Nanobody design against a Thermoanaerobaculum SCP2 domain-containing protein

Target sequence: MELAKLFSQEGGEALRAAINAQERWQKEAAGWTAALGLVVEQSAGSQALLVKLENGTCQEVRPVAEAELEHADFVLRGSESLWRGILSGQVDPVGAVFMGKLKVARGNVMALSARTGAARLLLETAKGVLEGLA

Starting nanobody, numbered sequentially rather than by an antibody scheme: QVQLVESGGGLVQAGGSLRLSCAASGFTEDLLAERWYRQAPGKEREWVAAIAAGIIFTYYADSVKGRFTISRDNAKNTVYLQMNSLKPEDTAVYYCNVFVQVNWYHQEDYWGQGTQVTVSA

The two are predicted to dock like this:
Amino acid sequence: MELAKLFSQEGGEALRAAINAQERWQKEAAGWTAALGLVVEQSAGSQALLVKLENGTCQEVRPVAEAELEHADFVLRGSESLWRGILSGQVDPVGAVFMGKLKVARGNVMALSARTGAARLLLETAKGVLEGLA
Amino acid sequence: QVQLVESGGGLVQAGGSLRLSCAASGFTEDLLAERWYRQAPGKEREWVAAIAAGIIFTYYADSVKGRFTISRDNAKNTVYLQMNSLKPEDTAVYYCNVFVQVNWYHQEDYWGQGTQVTVSA
């Protein structure tokens, strides 16, 4: 599975549309306003995805340069293999943070933990989107 | 100044038990978790167990599940690793780690000096 397909304009728009279509999202993300960065470390740089939420609605998902995440509320950084494990469901992302494998490069860990339901749903939805982009 | 002091290591025969302790002092940051790592000769340091602060969640590496238990004594600001059914492959230097939120956006890790555990066949 090519993570680069998710970290693209097409992948980002597909994720934005898919997450907003889920009824569970309305409950899990209720009232949440935040900018989230997802960063995949690679040997020759990184790939990053910006996810903008406004009052529970996912307003934008797009690829960005990592520098554009300077003011994001949360930035999650991990290796490519870690992200594949998370998206496949083999690695629990909450556990990965506390193990130190998934870095909260920016953000308050306890504030993010209050939104674990939304975060898990976002990652589950991203897996489905990535599989659909085949 | 942050100080983490591990103790309880030693030599033990396979099948035996040890209890490691980590006494922490000198930090004022918001505690997120205490962890244990280990490093065998010639290998990279690997995570073993974690206990999240303020929430009763514990996590274990697959290689130690069912054999090791992490716990915390808040009154003593001390974290423990109970190691049962020890195997020669558990031989390593064990490090205590404290994971803290140092400001709204950032975390830090503090590390102990390590304690040797040697499990003979």
């Amino acid at each position: 599975m090519e993570l680069a397909k998710l970290f693209s304009q097409e992948g980002g728009e597909a994720l934005r549309a898919a997450i907003n279509a889920q009824e569970r999202w309305q409950k899990e993300a209720a009232g949440w306003t935040a900018a989230l960065g997802l960063v995949v470390e690679q040997s020759a740089g990184s790939q990053a995805l910006l996810v903008k939420l406004e009052n529970g609605t996912c307003q934008e998902v797009r690829p960005v340069a990592e520098a554009e995440l300077e003011h994001a509320d949360f930035v999650l950084r991990g290796s490519e293999s870690l992200w594949r494990g998370i998206l496949s469901g083999q690695v629990d992302p909450v556990g990965a943070v506390f193990m130190g494998k998934l870095k909260v490069a920016r953000g308050n860990v306890m504030a993010l933990s209050a939104r674990t339901g939304a975060a898990r749903l976002l990652l589950e939805t991203a897996k489905g989107v990535l599989e659909g982009l085949a | 100044q942050v100080q983490l002091v591990e103790s309880g290591g030693g030599l033990v025969q396979a099948g035996g038990s040890l209890r490691l302790s980590c006494a922490a002092s000198g930090f004022t940051e918001d505690l997120l978790a205490e962890r244990w790592y280990r490093q065998a000769p010639g290998k990279e340091r690997e995570w073993v167990a974690a206990i999240a602060a303020g929430i009763i969640f514990t996590y274990y590496a697959d290689s130690v599940k069912g054999r090791f238990t992490i716990s915390r004594d808040n009154a003593k600001n001390t974290v423990y690793l109970q190691m049962n059914s020890l195997k020669p492959e558990d031989t390593a230097v064990y490090y205590c780690n404290v994971f803290v939120q140092v400001n709204w956006y950032h975390q830090e890790d503090y590390w102990g000096q390590g304690t040797q555990v040697t499990v003979s066949a």

All structures were computer models, and the effects on binding were predicted from them rather than measured.

The first variant changed the nanobody's CDR3 residue Phe99 to Leu and gave a predicted loss against the starting design, which remained the incumbent. Phe99 had only grazed the target's Val97, and leucine made no steady contact at all, probably because it was too short to reach.

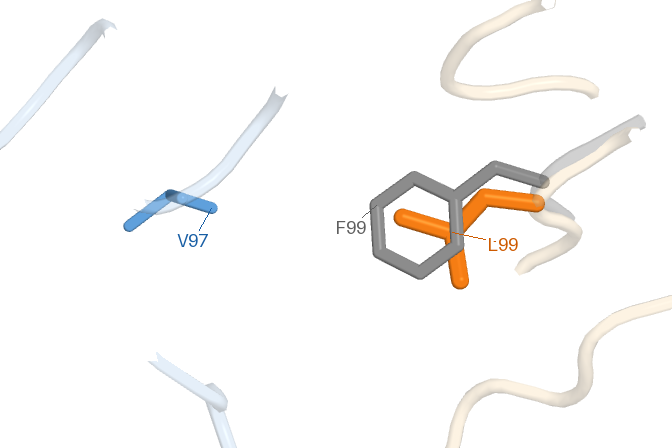
Phe99 to Leu near target Val97, with the old side chain gray, the new one orange and target residues blue. Here and below, any dashes link polar atoms that lie close in one sampled model; the text follows the consensus of the predictions, so the two can differ.

Arg35 to Leu in CDR1, paired with Tyr59 to Leu in CDR2, brought a large predicted loss. Arg35 had hydrogen-bonded to the backbone of target Phe98, while Tyr59 lay against target Gly95 and Phe98. The variant could not be placed confidently on the target. Leucine offers neither a side-chain hydrogen-bond donor nor a flat ring, and either absence could have mattered.

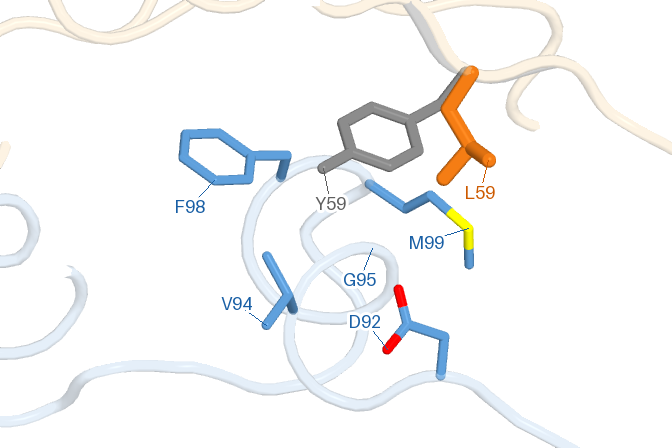
Tyr59 to Leu, overlaid on the earlier pose, near target Gly95, Phe98 and Met99.

Two CDR2 mutations, Ala52 to Asp and Gly54 to Ile, produced a predicted gain, and both were carried forward. Asp52 rested on target Phe98 as alanine had. Gly54 had made no steady contact, whereas isoleucine reached target Phe98, Met110 and Ser113. Covering this largely hydrophobic patch was a plausible source of the gain, though the mutations were not tested separately.

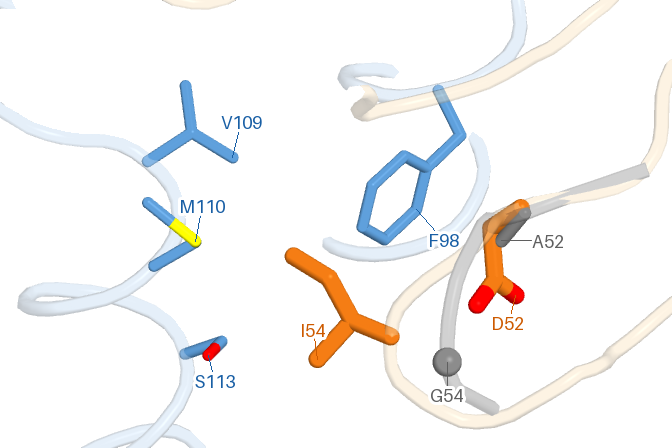
Gly54 to Ile and Ala52 to Asp, with the old binder overlaid on the new pose, near target Phe98, Met110 and Ser113.

Phe99 to Trp with Gln107 to Thr, both in CDR3, also yielded a predicted gain and became the incumbent. The larger ring of Trp99 lay against target Val97, Phe98, Val104 and Val109, a nonpolar surface that phenylalanine had hardly reached. Thr107 gave up glutamine's hydrogen bond to the backbone of target Gly107 and kept only light contacts. Nanobody Arg35 added a hydrogen bond to the backbone of target Val97 and contact with Met99. The tryptophan seemed the likelier contributor, but its effect was not isolated.

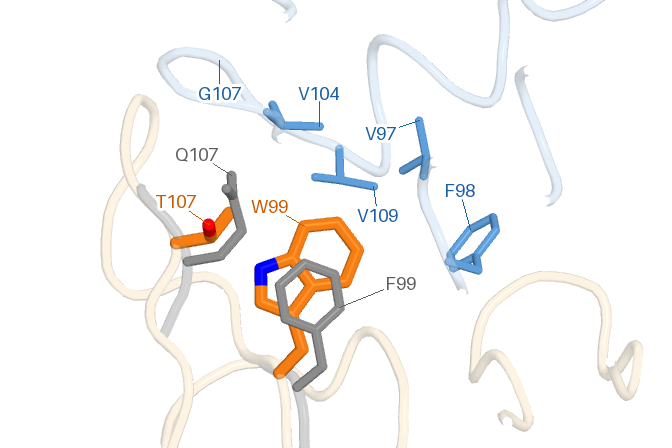
Phe99 to Trp and Gln107 to Thr near target Val97, Phe98, Val104, Gly107 and Val109.

Combining Asp52 to Phe with CDR3 Tyr105 to Leu led to a large predicted loss. Phe52 touched target Met110 as well as Phe98, and Leu105 retained the tyrosine's contact with target Arg106 and backbone hydrogen bond with Gly107. Nanobody Arg35 and Tyr59 both lost contact with target Met99, hinting at a shifted fit, but the contacts at the mutated positions did not explain the result.

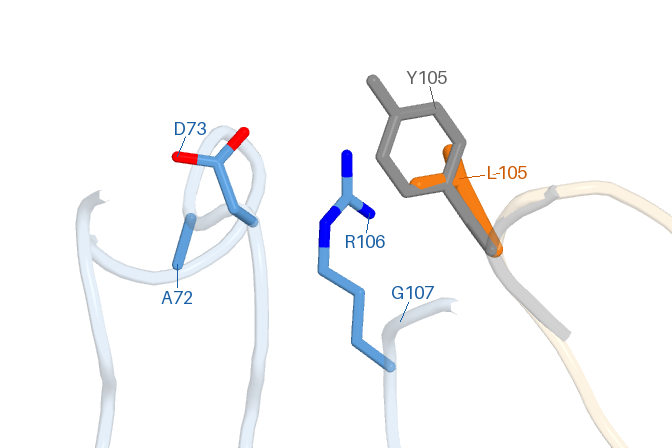
Tyr105 to Leu near target Asp73, Arg106 and Gly107.

Ile55 to Phe, alone in CDR2, gave a predicted gain and was kept. Isoleucine had no steady partner, but the phenyl ring met target Phe98, Ser113 and Thr116, and neighboring Ile54 now reached target Val109. The added packing apparently outweighed the loss of hydrogen bonds from nanobody Arg35 and Tyr37 to the backbones of target Val97 and Met99, respectively.

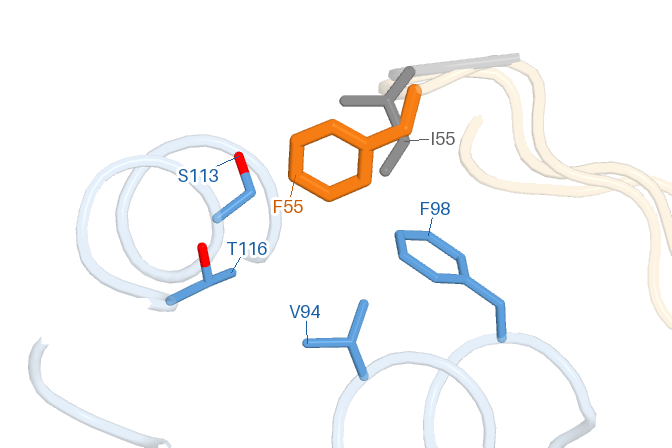
Ile55 to Phe near target Phe98, Ser113 and Thr116.

A large predicted loss followed from Ala50 to Lys and Tyr59 to Lys in CDR2. Ala50 had brushed target Phe98, and Tyr59 had covered target Gly95, Phe98 and Met99. The model found no reliable binding arrangement for the variant, possibly because long, charged side chains were costly to bury against this nonpolar helix.

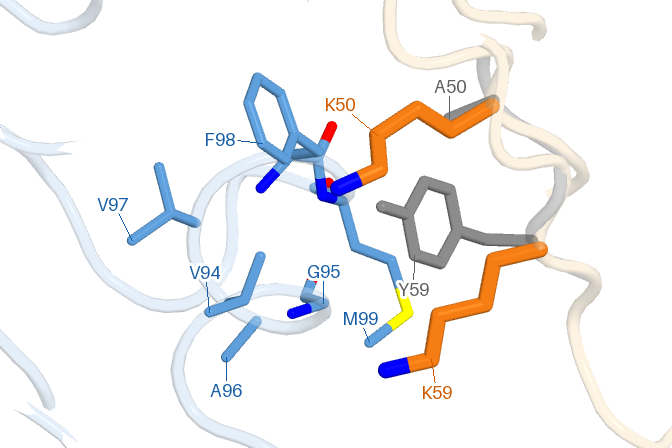
Tyr59 to Lys and Ala50 to Lys, overlaid on the earlier pose, near target Gly95, Phe98 and Met99.

For Asp52 to Thr with Tyr59 to Val, the predicted loss was again large. Thr52 still met target Phe98, but Val59, presumably too short, held none of the tyrosine's contacts. Nanobody Ile54 slipped off target Val109 and Ser113, and Arg35 off target Met99, although the framework's Tyr37 regained its hydrogen bond.

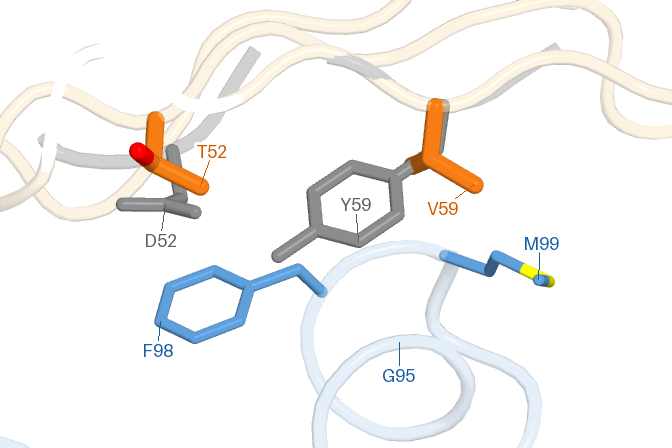
Tyr59 to Val and Asp52 to Thr near target Gly95, Phe98 and Met99.

Ile56 to Gly in CDR2 and His106 to Thr in CDR3 left predicted binding about unchanged, and the incumbent stayed. Position 56 had no steady contact in either form. His106 had skimmed target Ala105, Arg106 and Gly107, and threonine skimmed only Gly107. Both positions appeared peripheral.

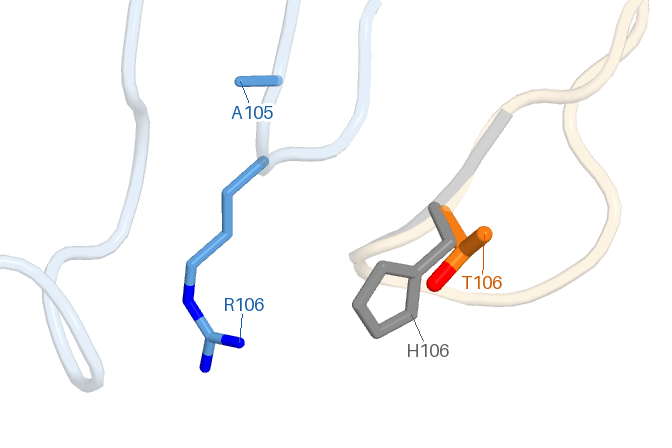
His106 to Thr near target Ala105 and Arg106.

Trp99 to Ala together with Tyr105 to Val caused a large predicted loss. Alanine gave up all of the tryptophan's packing on the target, consistent with a need for bulk there. Val105 preserved the contacts with target Arg106 and Gly107, but a cost from removing that ring could not be excluded.

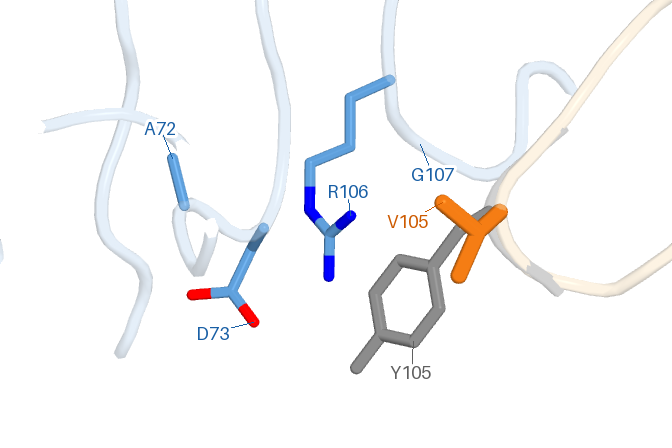
Tyr105 to Val near target Asp73, Arg106 and Gly107.

Tyr59 to Trp and Thr107 to Lys came out as a predicted loss. Trp59 kept the tyrosine's partners and added target Val94. Lys107 replaced light contacts with hydrogen bonds to the backbones of target Val104 and Gly107 and packing on Val104 and Val109. Nanobody Trp99, however, lost target Val104. Lysine may have competed for that space, but the contacts gave no clear explanation.

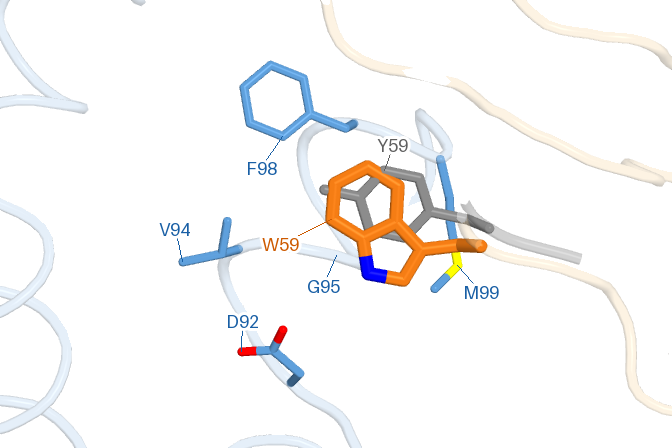
Tyr59 to Trp near target Val94, Gly95, Phe98 and Met99.

Ile54 to Val with CDR3 Trp104 to Pro made little predicted difference and was not adopted. Valine kept target Phe98 and Met110 but lost Val109 and Ser113. Proline shed the tryptophan's packing on target Asn108 and Ala111 while retaining the backbone hydrogen bond with Asn108. Nanobody Arg35 and Tyr37 recovered their hydrogen bonds to target Val97 and Met99, which may have compensated.

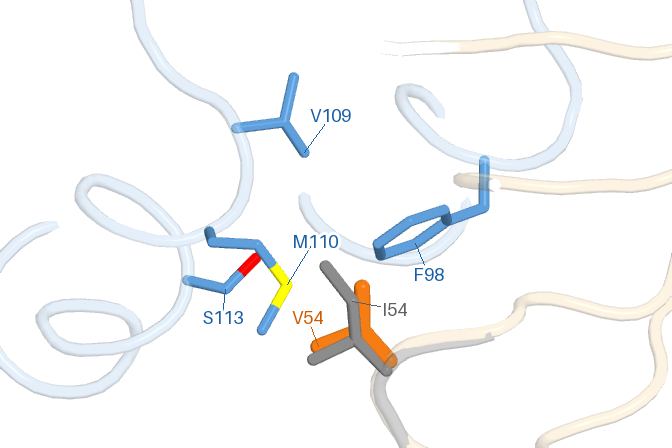
Ile54 to Val near target Phe98, Val109, Met110 and Ser113.

Pairing Ile54 to Val with CDR1 Glu34 to Met was also roughly neutral in the prediction, so the incumbent stood. Neither residue at 34 steadily touched the target. Val54 again held only target Phe98 and Met110, suggesting that these were the contacts that mattered most at this position.

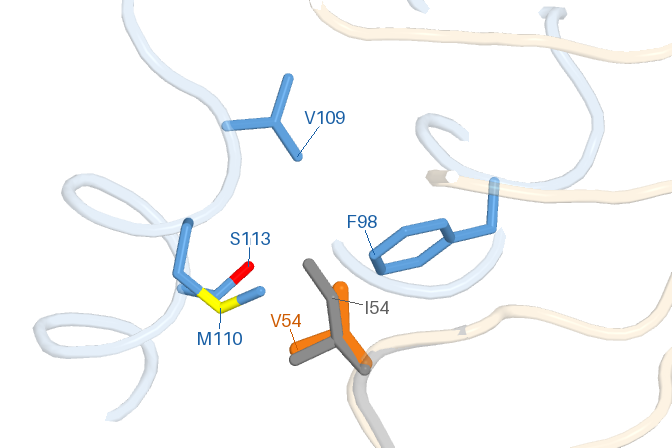
Ile54 to Val beside target Phe98, Val109, Met110 and Ser113.

Arg35 to Lys and Tyr59 to Gln resulted in a predicted loss. Lysine preserved the hydrogen bond to the backbone of target Phe98 but not the packing on Met99. Glutamine touched target Gly95 and Met99 and hydrogen-bonded to the Gly95 backbone, yet lost Phe98. The new polar contact seemingly did not make up for the reduced packing.

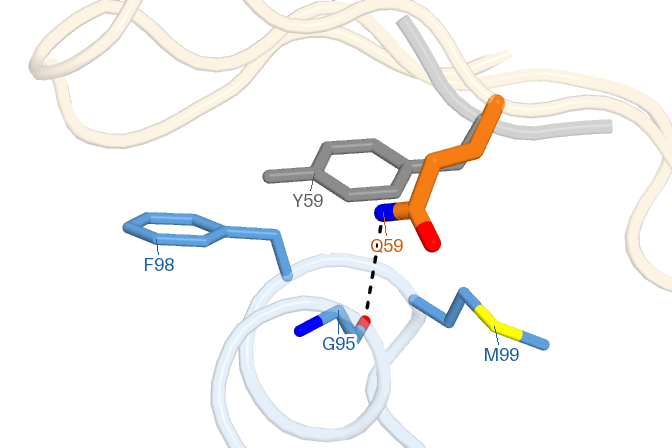
Tyr59 to Gln near target Gly95, Phe98 and Met99.

Asp52 to Val with Ile54 to Leu produced a large predicted loss. Val52 stayed on target Phe98, but Leu54 kept only Met110. Nanobody Phe55 lost target Phe98 and Ser113, and Arg35 lost Met99, while Tyr37 regained its hydrogen bond. Leucine branches farther from the backbone than isoleucine or valine and may have disturbed the loop, though removing Asp52 could also have done so.

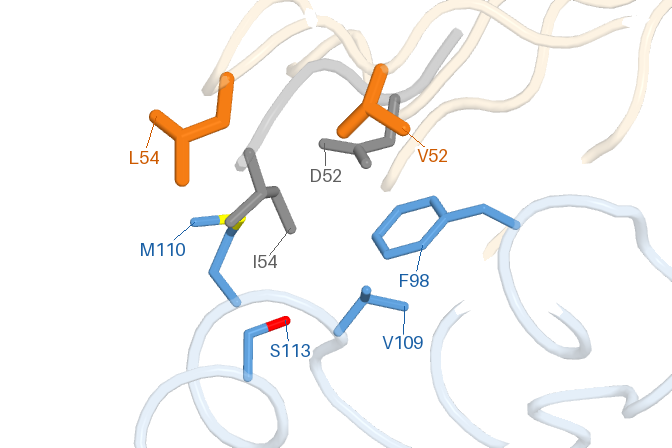
Ile54 to Leu and Asp52 to Val near target Phe98, Met110 and Ser113.

In CDR1, Leu32 to Trp and Arg35 to Asp gave a large predicted loss. Leu32 had rested on target Val109, and Arg35 had engaged target Phe98 and Met99. No dependable complex emerged. Tryptophan may have been too bulky, and a short, acidic aspartate could not be expected to donate arginine's hydrogen bond.

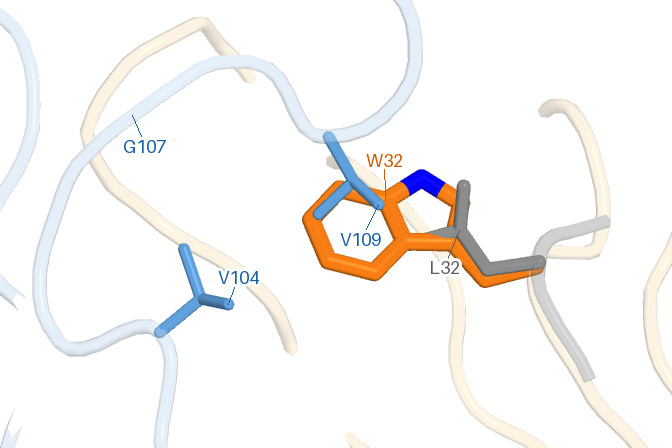
Leu32 to Trp, overlaid on the earlier pose, near target Val104, Gly107 and Val109.

The best design overall carried Ala52 to Asp, Gly54 to Ile, Ile55 to Phe, Phe99 to Trp and Gln107 to Thr. It showed a large predicted gain over the start and had a confidently modelled interface.

Final nanobody: QVQLVESGGGLVQAGGSLRLSCAASGFTEDLLAERWYRQAPGKEREWVAAIDAIFIFTYYADSVKGRFTISRDNAKNTVYLQMNSLKPEDTAVYYCNVWVQVNWYHTEDYWGQGTQVTVSA

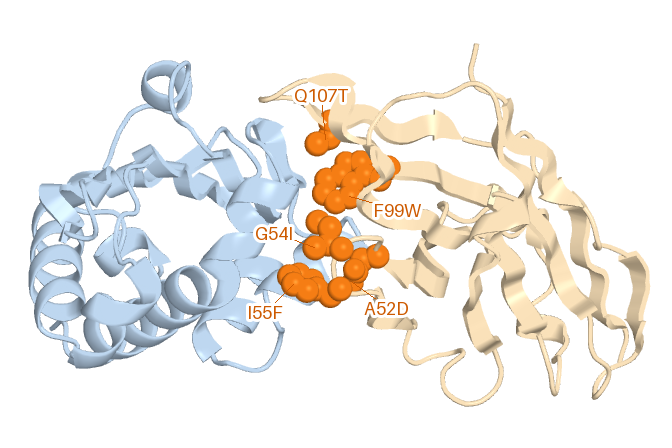
The final complex, with the target pale blue, the binder pale orange and side chains that differ from the start as orange spheres.

The predictions favored surrounding the target's Phe98 and its nonpolar neighbors with well-fitted side chains. On the nanobody, that meant Ile or Val at 54, Phe at 55, Tyr at 59 and Trp at 99, with Leu32 and the framework's Trp47 adding packing. Arg35 supplied a hydrogen bond to the Phe98 backbone, while nanobody Gln101, Trp104 and Tyr105 bonded to the target backbone from Gly107 to Val109. Nanobody positions 34, 56 and 106, and the side chain at 104, appeared tolerant of change.

The predictions disfavored shrinking nanobody residue 99, placing lysines at 50 and 59, and replacing Arg35, Asp52, Tyr59 or Tyr105. Those last positions were only changed in pairs, so their individual importance remained uncertain. Extra contacts were no guarantee of a predicted gain, particularly when established packing was lost elsewhere.